# Shaping a nanobody against a Streptomyces DUF5133 protein

The surface our nanobody covers is a largely helical face of a DUF5133 domain-containing protein from Streptomyces, where hydrophobic side chains lie among charged ones. Every structure here, and every verdict on whether binding rises, falls or holds, is computed rather than measured.

Target: MITPQPQILRALLARYADARIMQFENDTAANRSVLDDIAYTLCVTTGTCGIEEALATADDFLAGQQRAARAPRLSAPDTTPVSPTLAA

Starting binder: EVQLVESGGGLVQAGGSLRLFCAASGFTVSDYLMAWLRQAPGKRREWVADIDSDGTTRYADSVKDRFTISRDNAKNTVSLQMNSLKPEDTAIYFCARGYDSFGPYLARYPFFYAYWGQGTQVTVSS

Modelled complex:
């Protein structure tokens, strides 16, 4: 996978979600074409062959970014790390 | 193969309690957003509660303070404790696996969930 900036990937996922909703609420060729274009972009961005794999890959990448943001980091002011694991 | 199997449903009097269980196989529940949804007769499937990969929980307003979602990573299960049940809670309850990134959409658009169980019936008599 190319490593896009997390905000770009989040924006693509939001666009996909909006297009998915639009196609569901108003099933037209134009809305399907928009959805397909965004799905293709997600596949290219994540280096995957299909939309289900693209979504899973993107979600996993962003989940990893969220966990990394909670880890100790060098910044001023410095923040005390929180627990690295919330799940039992 | 991803599988979700719900259990624990049944008939209960209004004001009573039930605990539902969702046994997952083929994946680790703590890696995903896991949710409970329900479908009453003649109605659309409705989001009830979810727990994301970080363990953060959310609830529909209609069940807030009455229902509690939790997971047991050792058993790879998700459960829903349902207290103070009302006849309006009568529905088939489904366990589902989703994506953390679609959290803002999941309450309104259940089609964003990729995998579903077969459901377990909960019936609350008045």
């Amino acid at each position: 996978m190319i490593t896009p900036q997390p905000q770009i990937l989040r924006a693509l996922l939001a666009r996909y979600a909006d297009a998915r909703i639009m196609q569901f609420e108003n099933d037209t060729a134009a809305n399907r074409s928009v959805l397909d274009d965004i799905a293709y972009t997600l596949c290219v961005t994540t280096g995957t062959c299909g939309i289900e794999e693209a979504l899973a890959t993107a979600d996993d990448f962003l989940a990893g970014q969220q966990r990394a943001a909670r880890a100790p980091r060098l910044s001023a002011p410095d923040t005390t790390p929180v627990s690295p694991t919330l799940a039992a | 193969e991803v599988q979700l199997v719900e259990s624990g449903g049944g008939l209960v009097q209004a004001g009573g309690s039930l605990r539902l269980f969702c046994a997952a196989s083929g994946f680790t529940v703590s890696d995903y957003l896991m949710a409970w949804l329900r479908q009453a007769p003649g109605k659309r499937r409705e989001w009830v509660a979810d727990i994301d990969s970080d363990g953060t929980t959310r609830y529909a307003d209609s069940v807030k303070d009455r229902f509690t979602i939790s997971r047991d990573n050792a058993k790879n299960t998700v459960s829903l404790q349902m207290n103070s049940l009302k006849p309006e809670d009568t529905a088939i309850y489904f366990c589902a696996r989703g994506y953390d990134s679609f959290g803002p959409y999941l309450a309104r658009y259940p089609f964003f969930y990729a995998y579903w169980g077969q459901g377990t019936q909960v019936t609350v008599s008045s």

Numbering runs sequentially along each chain, without an antibody scheme. The binder initially touches the target mainly through CDR3, its third complementarity-determining loop. Each mutant is built from and compared with the reference, the best design so far.

## Mutant 1

Were the binder to change aspartate 100 to leucine and glycine 103 to leucine, predicted binding would stay about the same. Leu100 removes a negative charge near target Asp59, and the leucines reach target Leu13 and Ala14. However, binder Ser101 loses its hydrogen bonds to Asp59, so gains and losses may cancel. The starting design remains the reference.

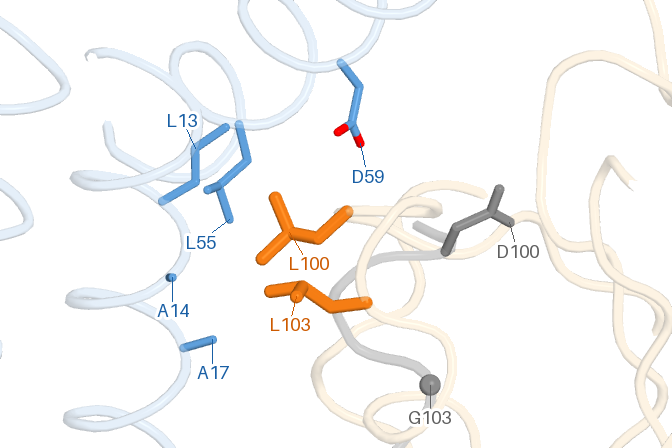
Aspartate 100 and glycine 103 to leucine near target Leu13, Ala14 and Asp59, with old side chains gray, new ones orange and target residues blue. These views use one predicted model apiece and draw its polar contacts as dashes; some don't hold up in repeat predictions, and the text doesn't count them.

## Mutant 2

As a result of changing tyrosine 105 and phenylalanine 111 to tryptophan, predicted affinity falls. The original rings rest on the target helix spanning Ala17 to Phe24. Larger rings may fit poorly there, but the mutant cannot be placed reliably.

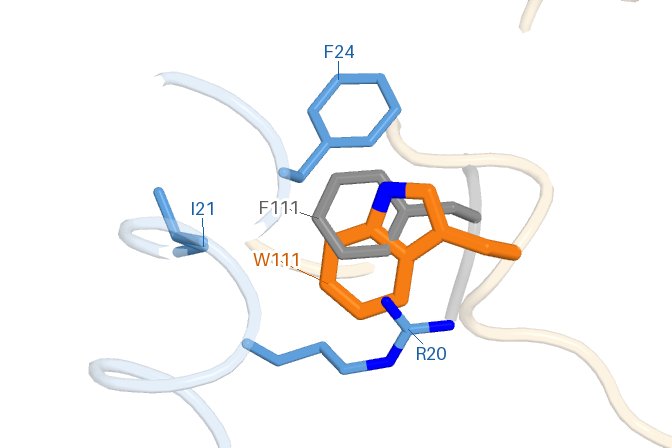
Phenylalanine 111 to tryptophan, beside target Arg20, Ile21 and Phe24.

## Mutant 3

With glycine 55 changed to aspartate and tyrosine 99 to leucine, the binder is expected to bind less avidly than the reference. Gly55, in CDR2, has no steady contact, whereas Tyr99 lies against target Leu55, Ala56 and Asp59. Losing that broad ring may matter, although the new contacts are uncertain.

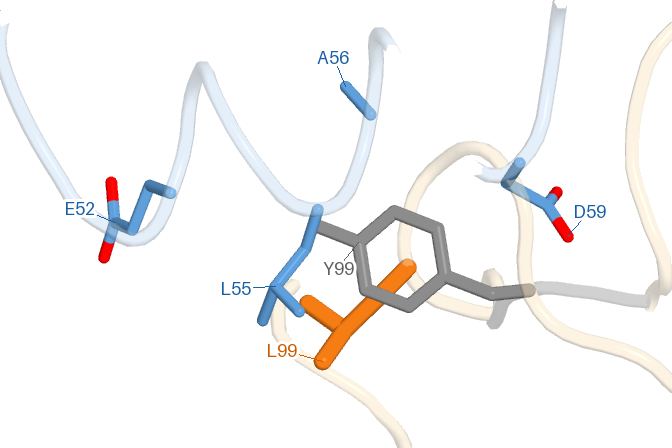
Tyrosine 99 to leucine, overlaid on the reference pose near target Leu55, Ala56 and Asp59.

## Mutant 4

Two changes are made: serine 101 to leucine and tyrosine 109 to phenylalanine. The computed outcome is a decline in binding. Ser101 hydrogen-bonds to target Asp59, and Tyr109 leans on target Ile21. Both lose a hydroxyl, but without a dependable structure the cause stays open.

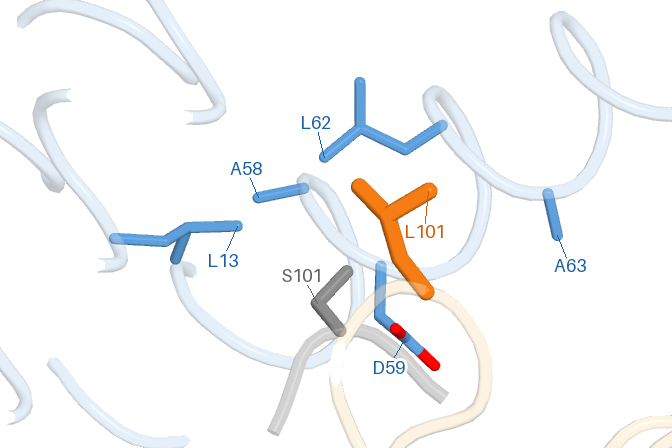
Serine 101 to leucine, overlaid on the reference pose near target Leu13, Asp59 and Leu62.

## Mutant 5

Changing serine 101 to asparagine and phenylalanine 111 to isoleucine weakens predicted binding. Asparagine lengthens the polar side chain facing target Asp59, while branched isoleucine may cover target Arg20, Ile21 and Phe24 less well than a flat ring. No trustworthy pose tests either idea.

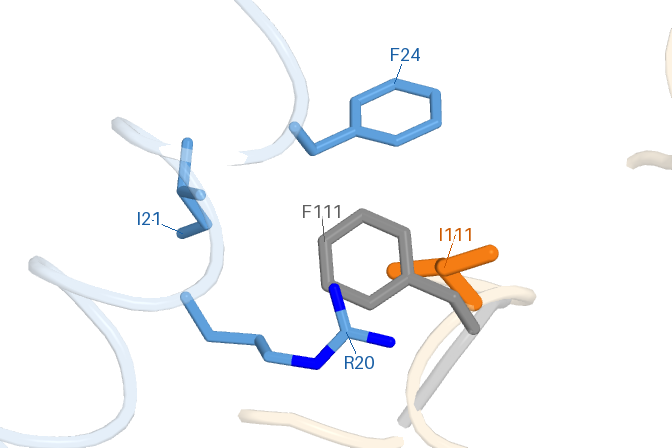
Phenylalanine 111 to isoleucine, overlaid on the reference pose near target Arg20, Ile21 and Phe24.

## Mutant 6

Were the binder to change tyrosine 109 to isoleucine and phenylalanine 112 to lysine, modelled binding would weaken. Both rings touch target Ile21, and Phe112 also meets target Ala17 and Arg20. The new arrangement is unresolved, but lysine could bring a positive charge beside that arginine.

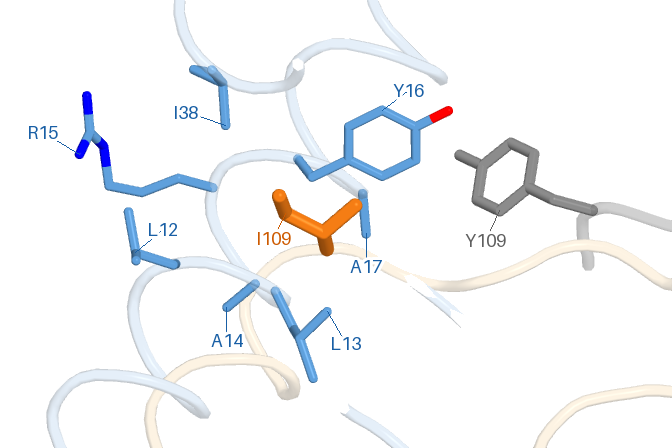
Tyrosine 109 to isoleucine, overlaid on the reference pose with target Leu13, Tyr16 and Ala17.

## Mutant 7

As a result of changing aspartate 54 and phenylalanine 112 to tryptophan, computed affinity drops. Asp54, in CDR2, only grazes target Gln66 and Arg70. Phe112 sits against the helix, where extra bulk may be unwelcome, though the model gives no reliable placement.

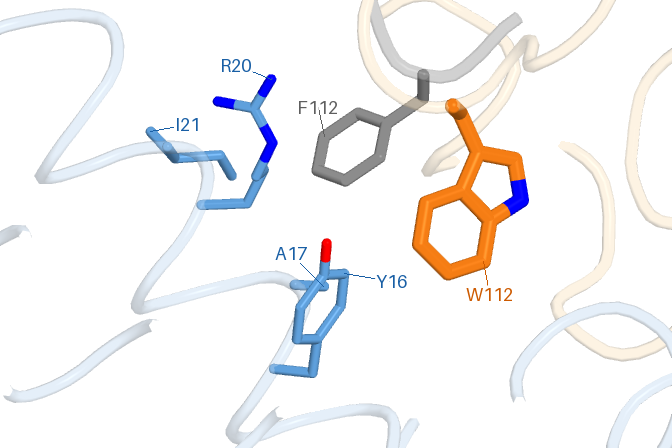
Phenylalanine 112 to tryptophan, beside target Tyr16, Ala17, Arg20 and Ile21.

## Mutant 8

With aspartate 100 changed to glycine and serine 101 to phenylalanine, the binder is predicted to bind far more avidly than the reference. Gly100 keeps the backbone hydrogen bond to target Asp59 while shedding the like charge. Phe101 trades serine's hydrogen bonds for packing against target Leu13, Ala58, Asp59, Leu62 and Leu74, and its backbone hydrogen-bonds to that of Leu74, in a loop.

The pose shifts, adding salt bridges from binder Asp52 to target Arg73 and from binder Arg97 to target Asp59. Hydrophobic burial and reduced repulsion plausibly both help, but their shares cannot be separated. This mutant becomes the reference.

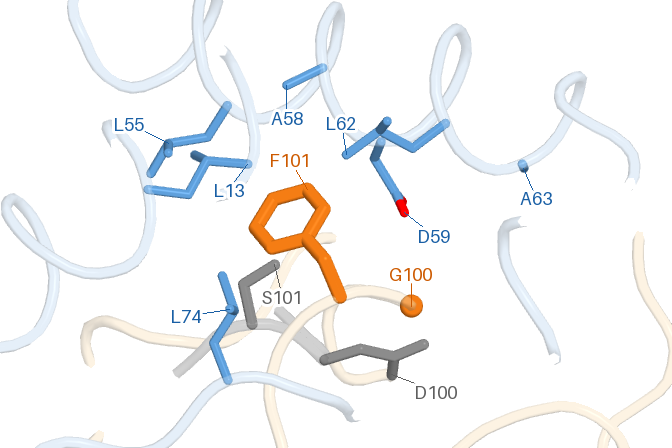
Serine 101 to phenylalanine and aspartate 100 to glycine, among target Leu13, Asp59, Leu62 and Leu74.

## Mutant 9

The changes are tyrosine 109 to arginine and phenylalanine 111 to threonine. The predicted outcome is a steep decline in binding. Both rings cover target Ile21 and Phe24, and Tyr109 now hydrogen-bonds to target Glu25. Polar replacements probably suit this oily patch poorly, although their positions are uncertain.

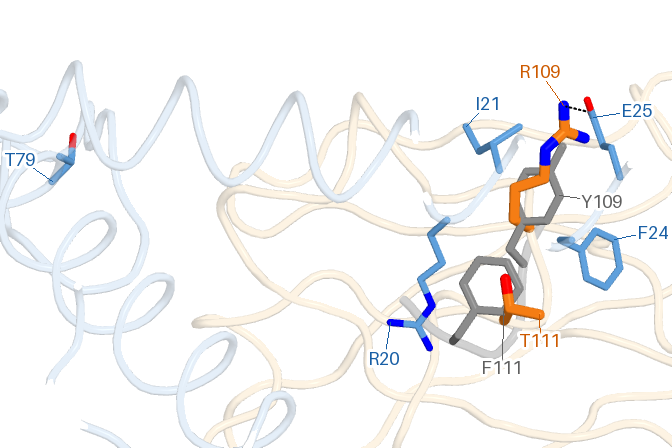
Tyrosine 109 to arginine and phenylalanine 111 to threonine, near target Ile21, Phe24 and Glu25.

## Mutant 10

Changing tyrosines 105 and 109 to phenylalanine has essentially no effect on predicted binding. Position 105 goes from no steady contact to brushing target Ser75. Phe109 loses the bond to target Glu25 but still covers Ile21 and Phe24, suggesting that the ring matters more than the hydroxyl. Neither change is kept.

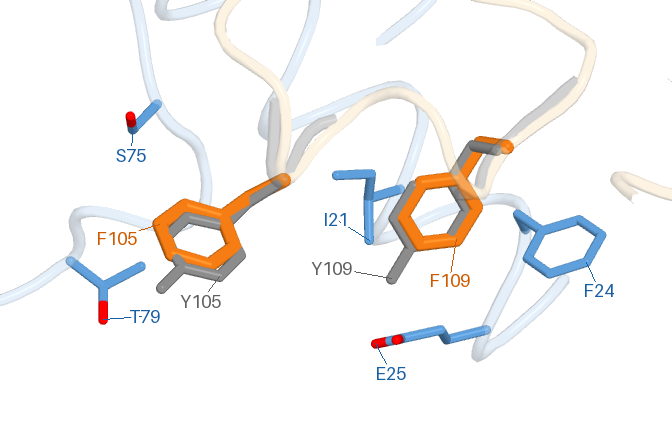
Tyrosines 105 and 109 to phenylalanine, with target Ile21, Phe24, Glu25 and Ser75.

## Mutant 11

Were the binder to change phenylalanine 102 to aspartate and phenylalanine 112 to tryptophan, the result would be a large loss of computed binding. Phe102 contacts target Leu13, Ala17 and Leu74, nonpolar company for a carboxylate. Tryptophan may also crowd the helix around target Arg20. No convincing pose distinguishes these explanations.

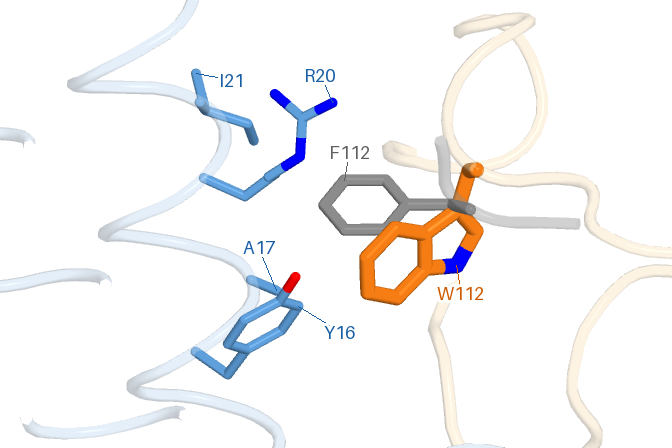
Phenylalanine 112 to tryptophan, near target Tyr16, Ala17, Arg20 and Ile21.

## Mutant 12

As a result of changing serine 53 and phenylalanine 102 to arginine, predicted affinity falls sharply. Ser53, in CDR2, lies just within reach of target Arg73, so one arginine may meet repulsion while the other puts charge into a hydrophobic site. The mutant's geometry remains unsettled.

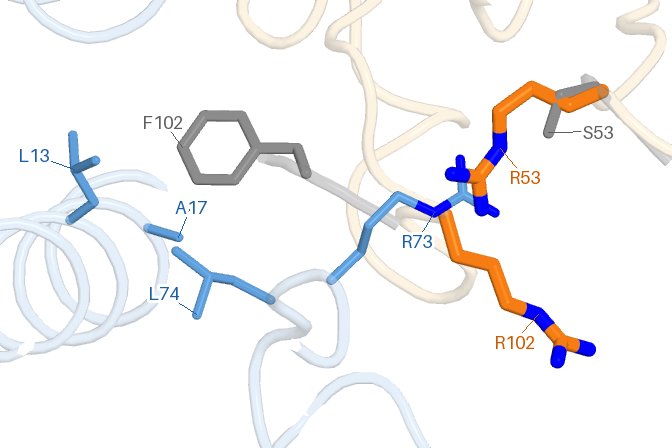
Phenylalanine 102 and serine 53 to arginine, overlaid on the reference pose near target Leu13, Ala17, Arg73 and Leu74.

## Mutant 13

With glycine 103 changed to serine and proline 110 to aspartate, the binder is expected to bind about as avidly as the reference. Ser103 preserves the backbone hydrogen bond with target Leu74 and touches Ser75, a contact that binder Leu106 loses. Position 110 has no steady partner either way. The reference stands.

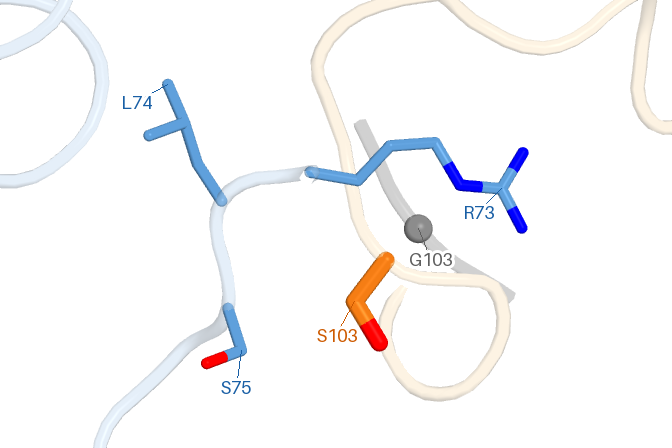
Glycine 103 to serine, beside target Arg73, Leu74 and Ser75.

## Mutant 14

Here the changes are phenylalanine 101 to leucine and tyrosine 109 to phenylalanine. The modelled outcome is a large decline in binding. Phe109 is tolerated in mutant 10, so suspicion falls on Leu101. Leucine may fill the space between target Leu13, Leu62 and Leu74 less well than a ring, though no reliable structure confirms this.

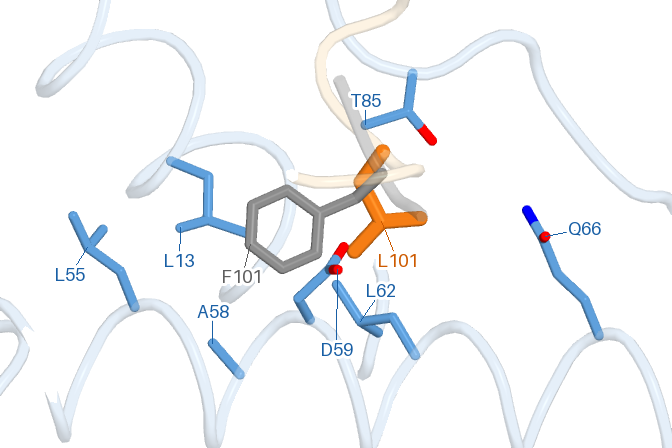
Phenylalanine 101 to leucine, among target Leu13, Ala58, Asp59 and Leu62.

## Mutant 15

Changing glycine 98 to leucine and alanine 114 to glycine greatly improves predicted binding. The contacts do not explain this. Neither new residue steadily touches the target, and of the old pair only Ala114 skims target Asp59. Binder Phe102 and Phe112 even lose contact with target Leu13 and Tyr16, respectively. Perhaps the pair, at opposite ends of CDR3, favors a useful loop shape. This mutant becomes the reference.

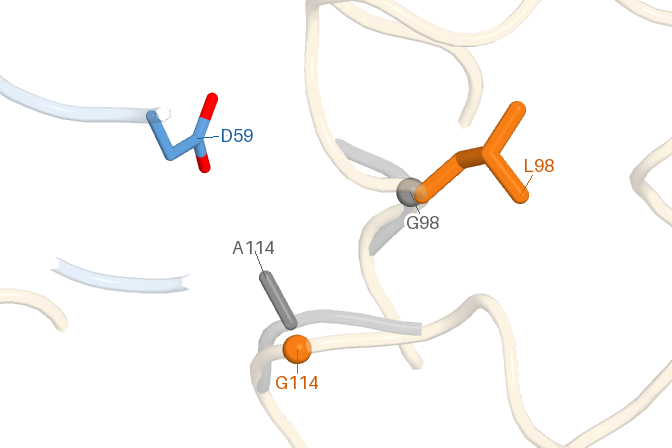
Alanine 114 to glycine and glycine 98 to leucine, with target Asp59.

## Mutant 16

Were the binder to change arginine 97 to tyrosine and proline 104 to lysine, computed binding would be much weaker. Tyrosine cannot replace Arg97's salt bridge to target Asp59, and lysine adds positive charge where Pro104 lightly touches target Arg73. Either could hurt, and the resulting pose is uncertain.

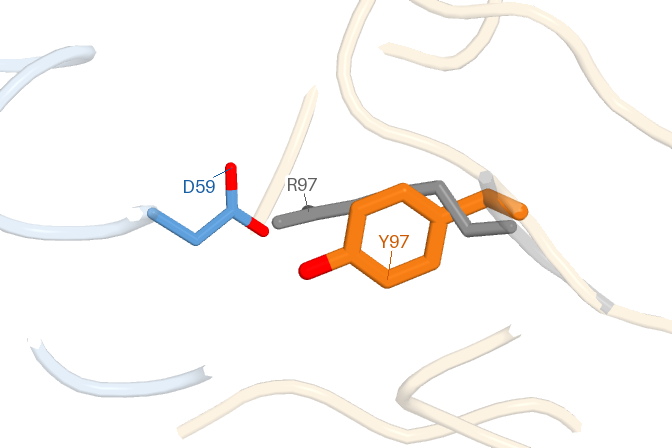
Arginine 97 to tyrosine, overlaid on the reference pose beside target Asp59.

## Mutant 17

As a result of changing aspartate 52 to asparagine and phenylalanine 102 to aspartate, much predicted affinity is lost. Neutral Asn52 gives up the salt bridge to target Arg73, and Asp102 lacks the ring's contacts with target Ala17 and Leu74. The pose shifts, and binder Phe101 loses target Ala58, Leu62 and its backbone bond to Leu74. Together, the changes appear to loosen the hold on the target loop.

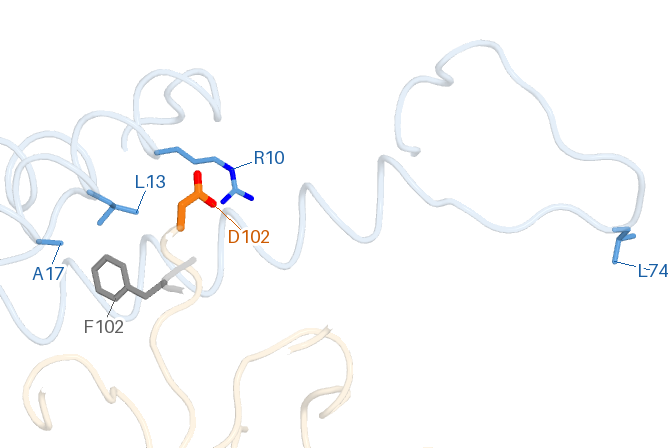
Phenylalanine 102 to aspartate, with target Arg10, Leu13, Ala17 and Leu74.

## What this target wants

The best design is mutant 15, predicted to bind far better than the start. It carries glycine 98 to leucine, aspartate 100 to glycine, serine 101 to phenylalanine and alanine 114 to glycine.

Final binder: EVQLVESGGGLVQAGGSLRLFCAASGFTVSDYLMAWLRQAPGKRREWVADIDSDGTTRYADSVKDRFTISRDNAKNTVSLQMNSLKPEDTAIYFCARLYGFFGPYLARYPFFYGYWGQGTQVTVSS

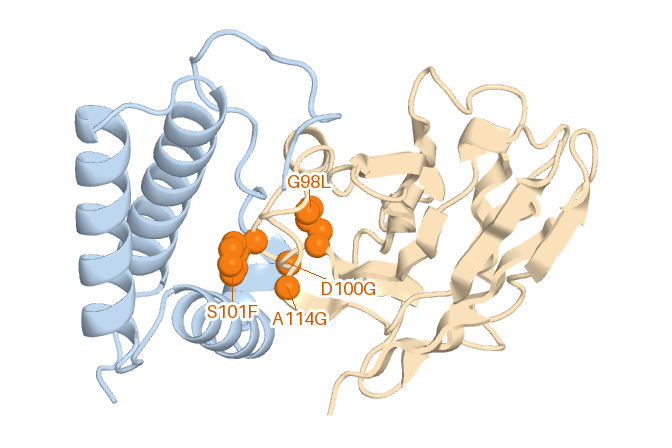
The final complex, with the target pale blue, the binder pale orange and side chains that differ from the start as orange spheres.

The predictions favor an aromatic CDR3. Binder Phe101 sits among target Leu13, Leu62 and Leu74, Phe102 spans target Ala17 and Leu74, and Tyr99 covers target Leu55. Rings at binder positions 109, 111 and 112 line the helix from Ala17 to Phe24. Around this core, binder Asp52 and Arg97 complement target Arg73 and Asp59, while the backbone at 100, 101 and 103 supplies hydrogen bonds. Binder Leu98 and Gly114 are favored as a pair, for reasons that remain unclear.

Since changes come in pairs, warnings about single positions are inferences. The predictions argue against charged residues on the hydrophobic patches, leucine at 101, tryptophan at 111 or 112, and removing either salt bridge.